# Designing a minibinder against a DHHA1 domain-containing protein

The target is a DHHA1 domain-containing protein from Eubacteriaceae.

Target sequence: MASLSMYGPGDVESVSNALSNDILNSGVSCELVDTINRTVGQTSICIMVFEKYYMRSSNRASLTVSVIGDNKNVCVDAIGAGGGQGAFFRFSWGAEEDFVAEVEKSLKKFGFR

Starting binder: DDAFDAVVFLLARRAERNDGRRSAEQEALVLIASRIVQYLSSTGDPDFETFSESVRRALSSVDGRLQELFDELVREILQ

Predicted structure:
């Protein structure tokens, strides 16, 4: 698994929308397969699950993203996971890290650190 | 609109796509849930205990090993 945690300016709705748009338009076969939005006290939470398909190798990678915060600052956590086939673990390491790297690239454009 | 429902909802949908075997996606959801607990506890939000309890119950109904992983992660966060 690969993971990322970044913090930056914005509100949960705006950051989650901008981030999902960048991930889906990254130029690879990628799909948003689940999304949930909830509020806990003064905190908003958006959880999104994305999948990439690699048809040639029958591999897939998933990316689970949490955008949590208030109307000023948000924390983004992203965890990439491979397809779980034994012979393909080496490829899964690269695929899930690439997926997480796309999140980092997008968030840096938004002023995240 | 309770935060514990969000984790339960995602686990149910992801379980339908996986044939009941523990998967990297299920572990990623558990890790994300633990990061939410970490955020809520660090901000002093009193609802983090309610969230943690609800996640634990939902995970135990899916796979006891996921519940054990979550409990371990939360223990490390709160010590």
């Amino acid at each position: 698994m690969a993971s990322l945690s970044m913090y930056g300016p914005g509100d949960v709705e705006s950051v989650s929308n901008a981030l999902s748009n960048d991930i889906l338009n990254s130029g690879v076969s990628c799909e948003l397969v689940d999304t949930i939005n909830r509020t806990v006290g003064q905190t908003s939470i958006c959880i999104m699950v994305f999948e990439k398909y690699y048809m040639r190798s029958s591999n897939r990678a998933s990316l689970t993203v949490s955008v949590i915060g208030d109307n000023k600052n948000v924390c983004v956590d992203a965890i990439g996971a491979g397809g779980g086939q034994g012979a393909f673990f080496r490829f899964s390491w690269g695929a899930e890290e690439d997926f997480v790297a796309e999140v980092e690239k997008s968030l840096k454009k938004f002023g995240f650190r | 609109d309770d935060a514990f429902d969000a984790v339960v909802f995602l686990l149910a949908r992801r379980a339908e796509r996986n044939d009941g075997r523990r998967s990297a996606e299920q572990e990623a959801l558990v890790l994300i849930a633990s990061r939410i607990v970490q955020y809520l506890s660090s901000t002093g939000d009193p609802d983090f205990e309610t969230f943690s309890e609800s996640v634990r119950r939902a995970l135990s109904s899916v796979d006891g090993r996921l519940q054990e992983l979550f409990d371990e992660l939360v223990r490390e966060i709160l010590q």

Every structure and outcome here comes from computer prediction rather than laboratory measurement.

## Variant 1

Q: Binder Leu10 rests against target Asp34, Ile36 and Ile47; in the binder's loops, Gly20 has no stable partner and Asp45 grazes target Val40 and Thr43. What does p.Leu10Met/p.Gly20Pro/p.Asp45Asn do?

A: Predicted affinity rises, and this becomes the current lead. Met10 keeps leucine's contacts and adds target Thr35, while the loop residues hardly engage. Flexible methionine may fit the strands better, though this variant cannot separate the replacements.

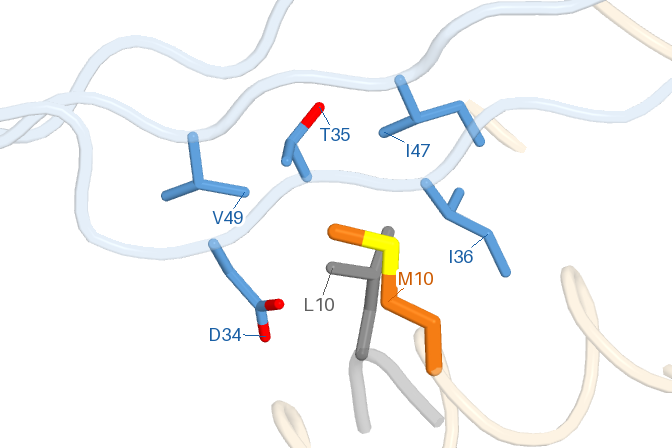
The p.Leu10Met site, with the old side chain gray, the new one orange, and target residues including Asp34, Thr35, Ile36 and Ile47 blue. Only one of the repeated predictions is pictured each time, with dashes for its possible hydrogen bonds; the text counts only contacts that most of the models share.

## Variant 2

Q: Binder Phe4 touches target Val40, Ala6 meets target Arg38, and Met10 spans target Asp34 to Ile36 and Ile47. How does p.Phe4Tyr/p.Ala6Glu/p.Met10Ile fare?

A: It is expected to reduce affinity. Tyr4 adds target Ile45 and Glu6 forms a salt bridge with Arg38, but Ile10 retains only Ile36. Losing methionine's reach may outweigh the gains.

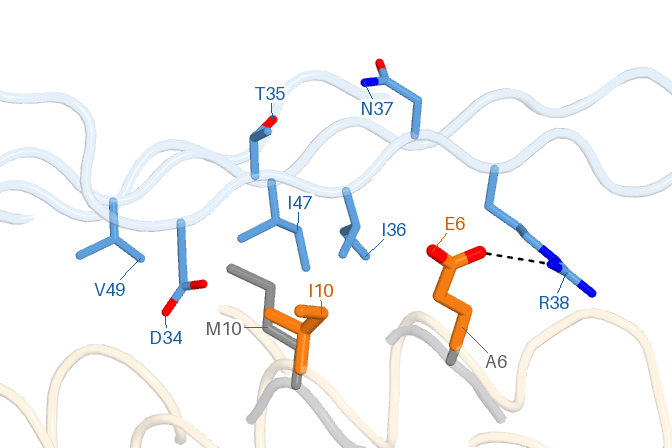
The p.Met10Ile and p.Ala6Glu replacements beside target Asp34, Ile36, Arg38 and Ile47.

## Variant 3

Q: Near the broadly packed Met10, binder Arg13 pairs with target Asp34, while Tyr39 lies on target Ile68, Gly69 and Cys75. What follows from p.Met10Ala/p.Arg13Thr/p.Tyr39Phe?

A: Predicted affinity falls. Phe39 keeps the ring's contacts and adds target Thr43, but Ala10 reaches only target Ile36 and Thr13 loses the salt bridge. Those first-helix losses are the likelier cause.

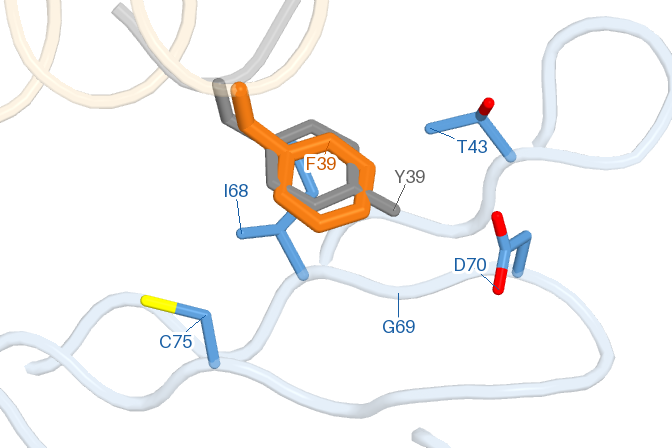
The p.Tyr39Phe site with target Thr43, Ile68, Gly69 and Cys75.

## Variant 4

Q: Binder Glu25 contacts target Ser62, binder Ile36 meets target Ile45, and Tyr39 covers the patch around target Ile68. What about p.Glu25Thr/p.Ile36Trp/p.Tyr39Met?

A: Predicted affinity falls sharply, and the binder cannot be placed reliably. Bulky tryptophan might crowd the interface, but no dependable contacts identify a cause.

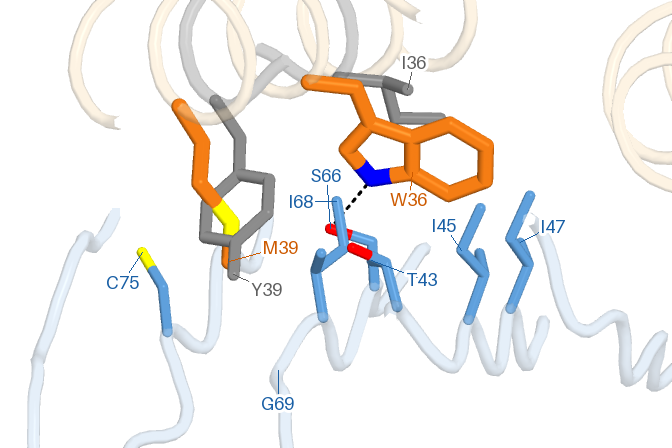
The p.Ile36Trp and p.Tyr39Met replacements near target Ile45, Ile68 and Cys75.

## Variant 5

Q: Binder Ala3 sits against target Arg38 and Val40, Arg22 has no regular partner, and Glu25 touches target Ser62. What is the effect of p.Ala3Val/p.Arg22Glu/p.Glu25Ala?

A: This combination is expected to reduce affinity. Val3 loses Val40, Ala25 only brushes Ser62, and Glu22 approaches target Glu51. Charge repulsion and thinner packing could both contribute.

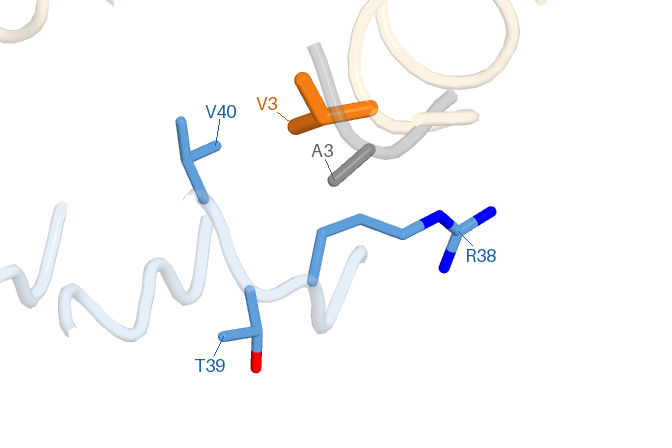
The p.Ala3Val site with target Arg38, Thr39 and Val40.

## Variant 6

Q: Binder Glu27 grazes target Met1, Ile32 nestles among target Thr64, Ser66, Asp77 and Ile79, and Arg35 forms a salt bridge with Asp77. How does p.Glu27Ala/p.Ile32Phe/p.Arg35Tyr compare?

A: Predicted affinity falls steeply, leaving no trustworthy binding arrangement. Aromatic rings may be unable to replace a snug aliphatic fit and a charge pair, though their individual effects are unknown.

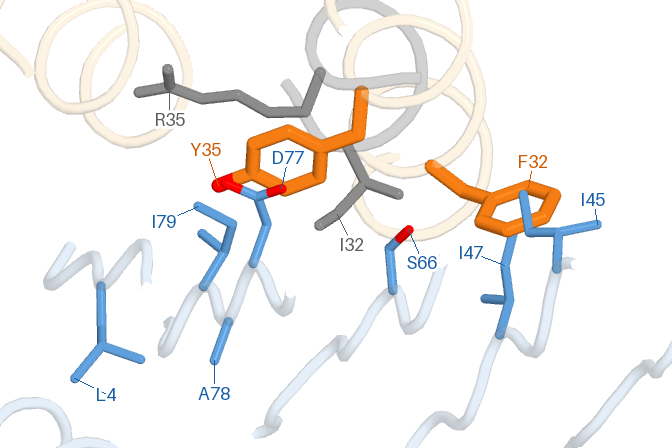
The p.Ile32Phe and p.Arg35Tyr replacements, overlaid on the earlier design's pose, near target Ser66, Asp77 and Ile79.

## Variant 7

Q: Binder Ala28 faces target Ile79. What happens with p.Ala28Lys alone?

A: Predicted affinity falls. Lys28 keeps Ile79 and gains hydrogen bonds to target Ser62 and Thr64, but these may not repay the cost of confining a long, charged side chain where alanine fits.

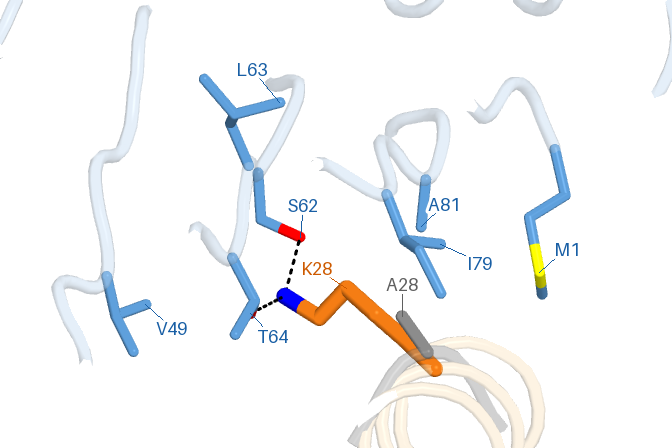
The p.Ala28Lys site with target Ser62, Thr64 and Ile79.

## Variant 8

Q: Binder Arg17 only skims target Glu51. What does p.Arg17Lys do?

A: Predicted affinity is essentially unchanged, and the current lead keeps arginine. Lys17 makes no lasting contact, suggesting that the original touch contributes little.

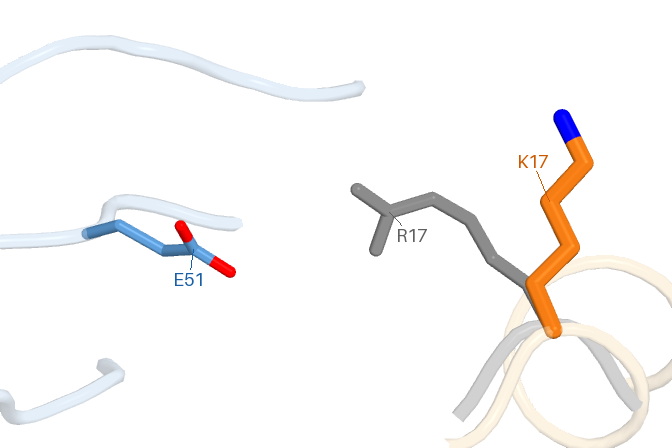
The p.Arg17Lys site with target Glu51.

## Variant 9

Q: Binder Ala3 and Ala6 meet target Arg38, Ala3 also touches target Val40, and Arg13 pairs with target Asp34. How does p.Ala3Lys/p.Ala6Leu/p.Arg13Val fare?

A: The set is expected to reduce affinity. Leu6 adds target Ile36, but Lys3 merely grazes Val40 and Val13 disengages. Extra hydrophobic contact may not make up for the missing salt bridge.

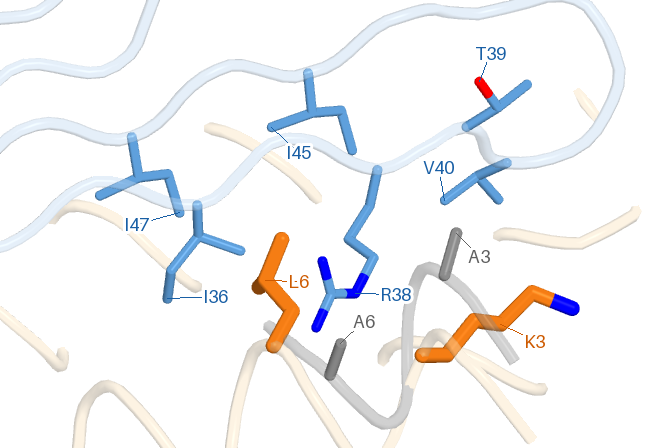
The p.Ala6Leu and p.Ala3Lys replacements beside target Ile36, Arg38 and Val40.

## Variant 10

Q: Binder Arg13 and Arg14 both pair with target Asp34; Arg14 also touches target Val49, and Arg17 skims target Glu51. What comes of p.Arg13Tyr/p.Arg14Thr/p.Arg17Ala?

A: Predicted affinity falls. None of the new side chains holds a contact, so this acidic patch probably needs positively charged partners.

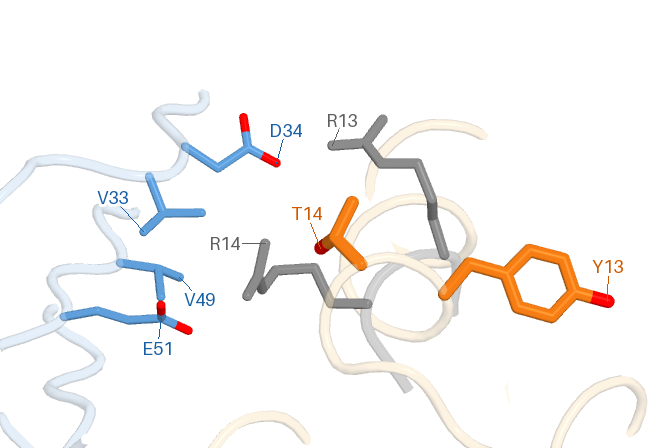
The p.Arg14Thr and p.Arg13Tyr replacements near target Asp34, Val49 and Glu51.

## Variant 11

Q: Binder Phe4 meets target Val40, Arg14 engages target Asp34 and Val49, and Ala24 brushes target Met1, Ala81 and Gly82. What about p.Phe4Tyr/p.Arg14Lys/p.Ala24Trp?

A: Together they are expected to reduce affinity. Trp24 settles on target Ser62, Ala81 and Gly82, but Tyr4 loses Val40 and Lys14 keeps only the salt bridge. The lost first-helix packing may be responsible.

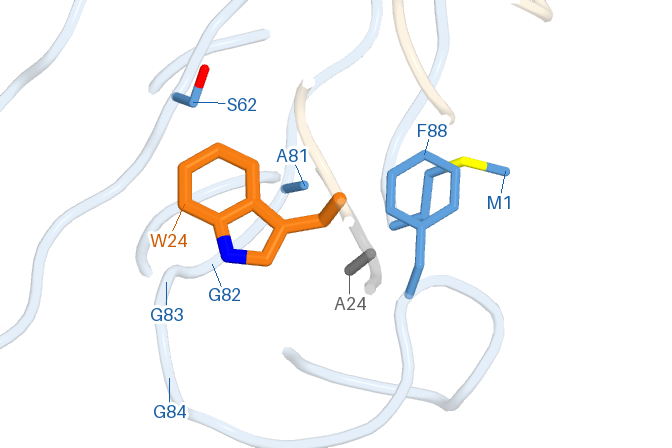
The p.Ala24Trp site with target Ser62, Ala81 and Gly82.

## Variant 12

Q: Binder Glu25 rests on target Ser62, Glu27 grazes target Met1, and Leu40 lightly contacts target Thr43 and Ile68. What does p.Glu25Gln/p.Glu27Leu/p.Leu40Tyr do?

A: There is a large fall in predicted affinity, and the binder's placement becomes uncertain. The modest original contacts do not explain it.

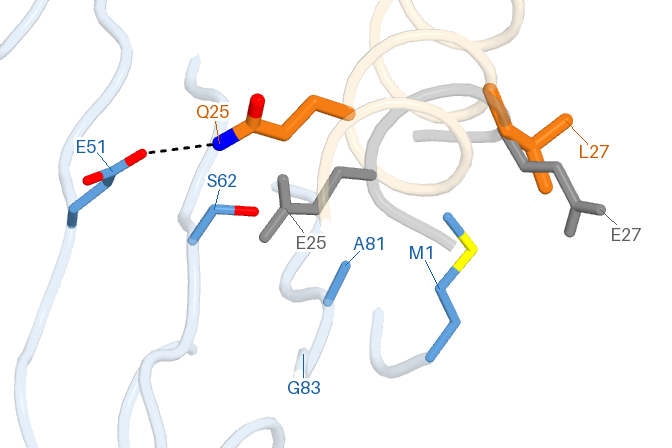
The p.Glu25Gln and p.Glu27Leu replacements near target Met1, Glu51 and Ser62.

## Variant 13

Q: Binder Phe4 leans on target Val40. How does p.Phe4Leu compare?

A: It is expected to enhance affinity, and Leu4 joins the current lead. Leucine still touches Val40, while binder Tyr39 gains target Thr43. Removing the bulky ring may let the helices settle more comfortably.

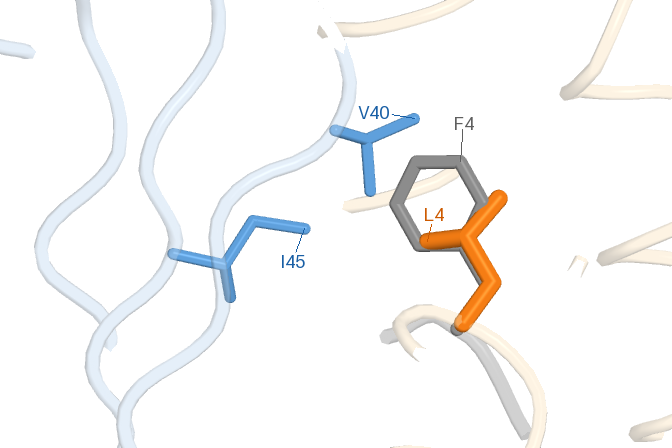
The p.Phe4Leu site with target Val40 and Ile45.

## Variant 14

Q: Binder Ala3 touches target Arg38, Ala28 faces target Ile79, and Ile32 contacts target Thr64, Ser66, Asp77 and Ile79. What follows from p.Ala3Lys/p.Ala28Val/p.Ile32Val?

A: Predicted affinity falls sharply. Lys3 hydrogen-bonds to the target's Thr39 backbone and Val28 adds target Met1 and Thr64, yet Val32 retains only Thr64. Shrinking position 32 while enlarging position 28 plausibly spoils the second helix's fit.

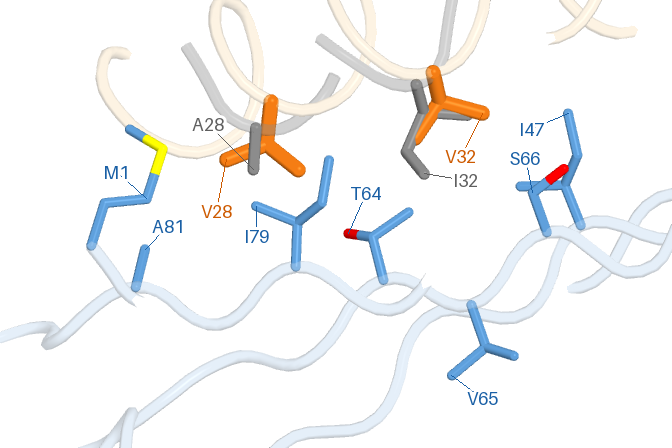
The p.Ile32Val and p.Ala28Val replacements beside target Thr64, Ser66 and Ile79.

## Variant 15

Q: Binder Met10 lies across target Asp34, Thr35, Ile36 and Ile47. What happens when p.Met10Leu restores the starting residue?

A: The reversal is expected to reduce affinity greatly. Leu10 loses Thr35, and binder Val7, Leu11 and Arg14 each shed packing. This isolates methionine's importance, which probably comes from its longer, unbranched shape.

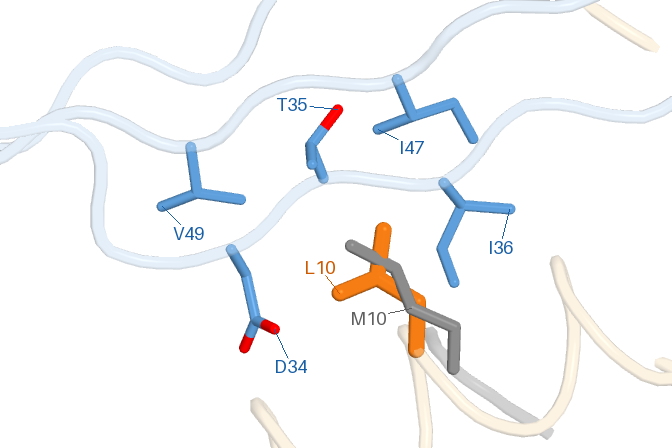
The p.Met10Leu site with target Asp34, Thr35, Ile36 and Ile47.

## Variant 16

Q: Binder Leu31 sits against target Ile79. What is the effect of p.Leu31Phe?

A: Predicted affinity holds about level, so leucine stays. Phe31 touches the same residue, suggesting that either hydrophobic shape serves.

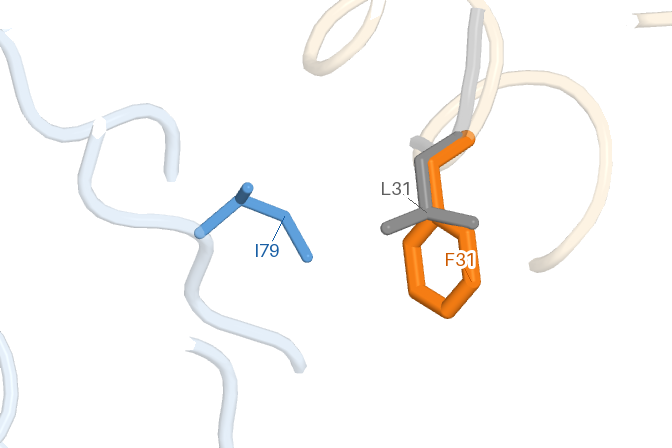
The p.Leu31Phe site with target Ile79.

## Variant 17

Q: Binder Leu4 contacts target Val40. How does p.Leu4Ala fare?

A: Little changes in predicted affinity, and the current lead stands. Ala4 has no persistent contact, so leucine's advantage over phenylalanine probably reflects removal of the ring more than packing against Val40.

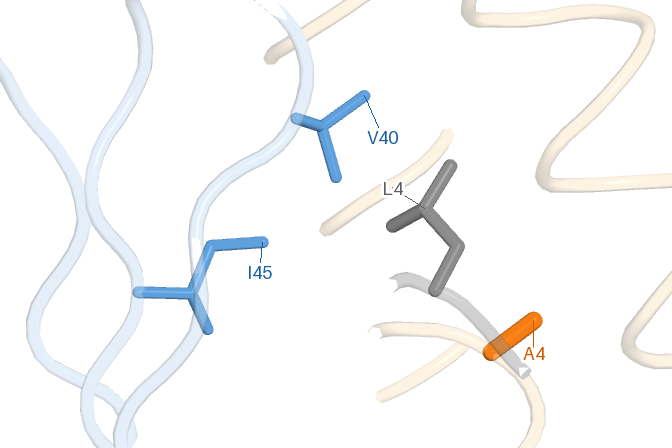
The p.Leu4Ala site with target Val40 and Ile45.

## Variant 18

Q: Binder Arg14 lies against target Asp34 and Val49, forming a salt bridge with the former. What does p.Arg14Lys do alone?

A: Predicted affinity falls steeply. Lys14 keeps the salt bridge but loses Val49, and binder Leu11 loses target Ile47. Charge alone seems insufficient without arginine's reach and broad, flat end group.

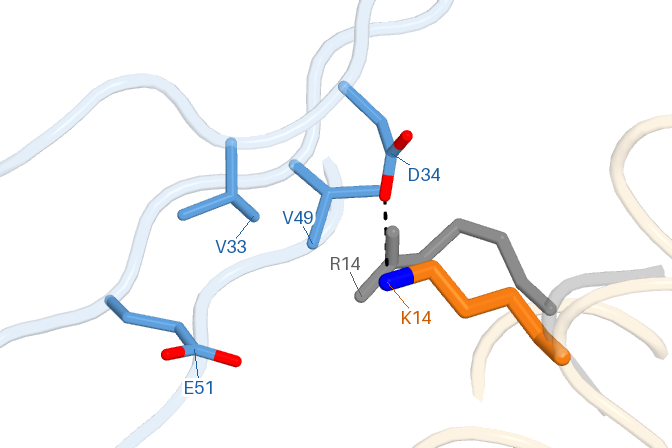
The p.Arg14Lys site with target Asp34 and Val49.

## What the target wants

The best design is variant 13, carrying p.Phe4Leu/p.Leu10Met/p.Gly20Pro/p.Asp45Asn, with predicted affinity far above the start and a confidently modelled interface.

Final binder: DDALDAVVFMLARRAERNDPRRSAEQEALVLIASRIVQYLSSTGNPDFETFSESVRRALSSVDGRLQELFDELVREILQ

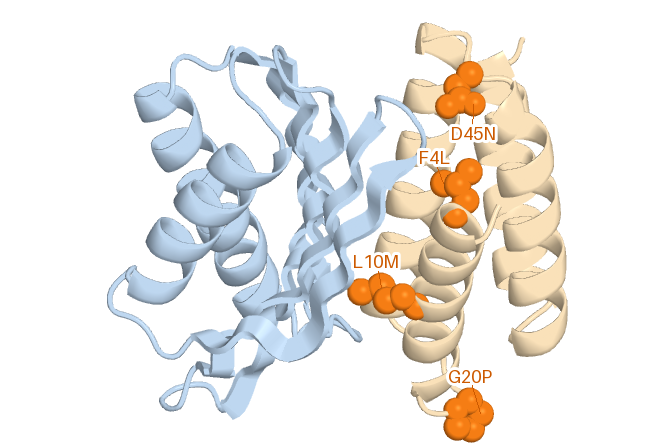
The final complex, with the target pale blue, the binder pale orange and side chains that differ from the start as orange spheres.

The predictions favor two helices laid across the target's strands, combining hydrophobic packing with arginines opposite aspartates. The clearest preferences are binder Met10, spanning target Asp34 to Ile36 and Ile47, and binder Arg14, joining target Asp34 and Val49. Even conservative replacements there greatly reduce predicted affinity. Binder position 4 favors leucine or alanine over an aromatic ring, position 28 prefers alanine to lysine, and positions 17 and 31 tolerate similar residues.

Evidence from combined replacements is less certain, but supports keeping binder Arg13 opposite target Asp34, Arg35 opposite target Asp77, and aliphatic Ile32 against target Thr64, Ser66 and Ile79. It likewise supports binder Ile36 and an aromatic residue at position 39 near target Ile68.

The predictions argue against removing these salt bridges, crowding the second helix's contact face and, tentatively, adding negative charge near target Glu51. Added contacts do not by themselves raise predicted affinity, especially when existing packing is lost.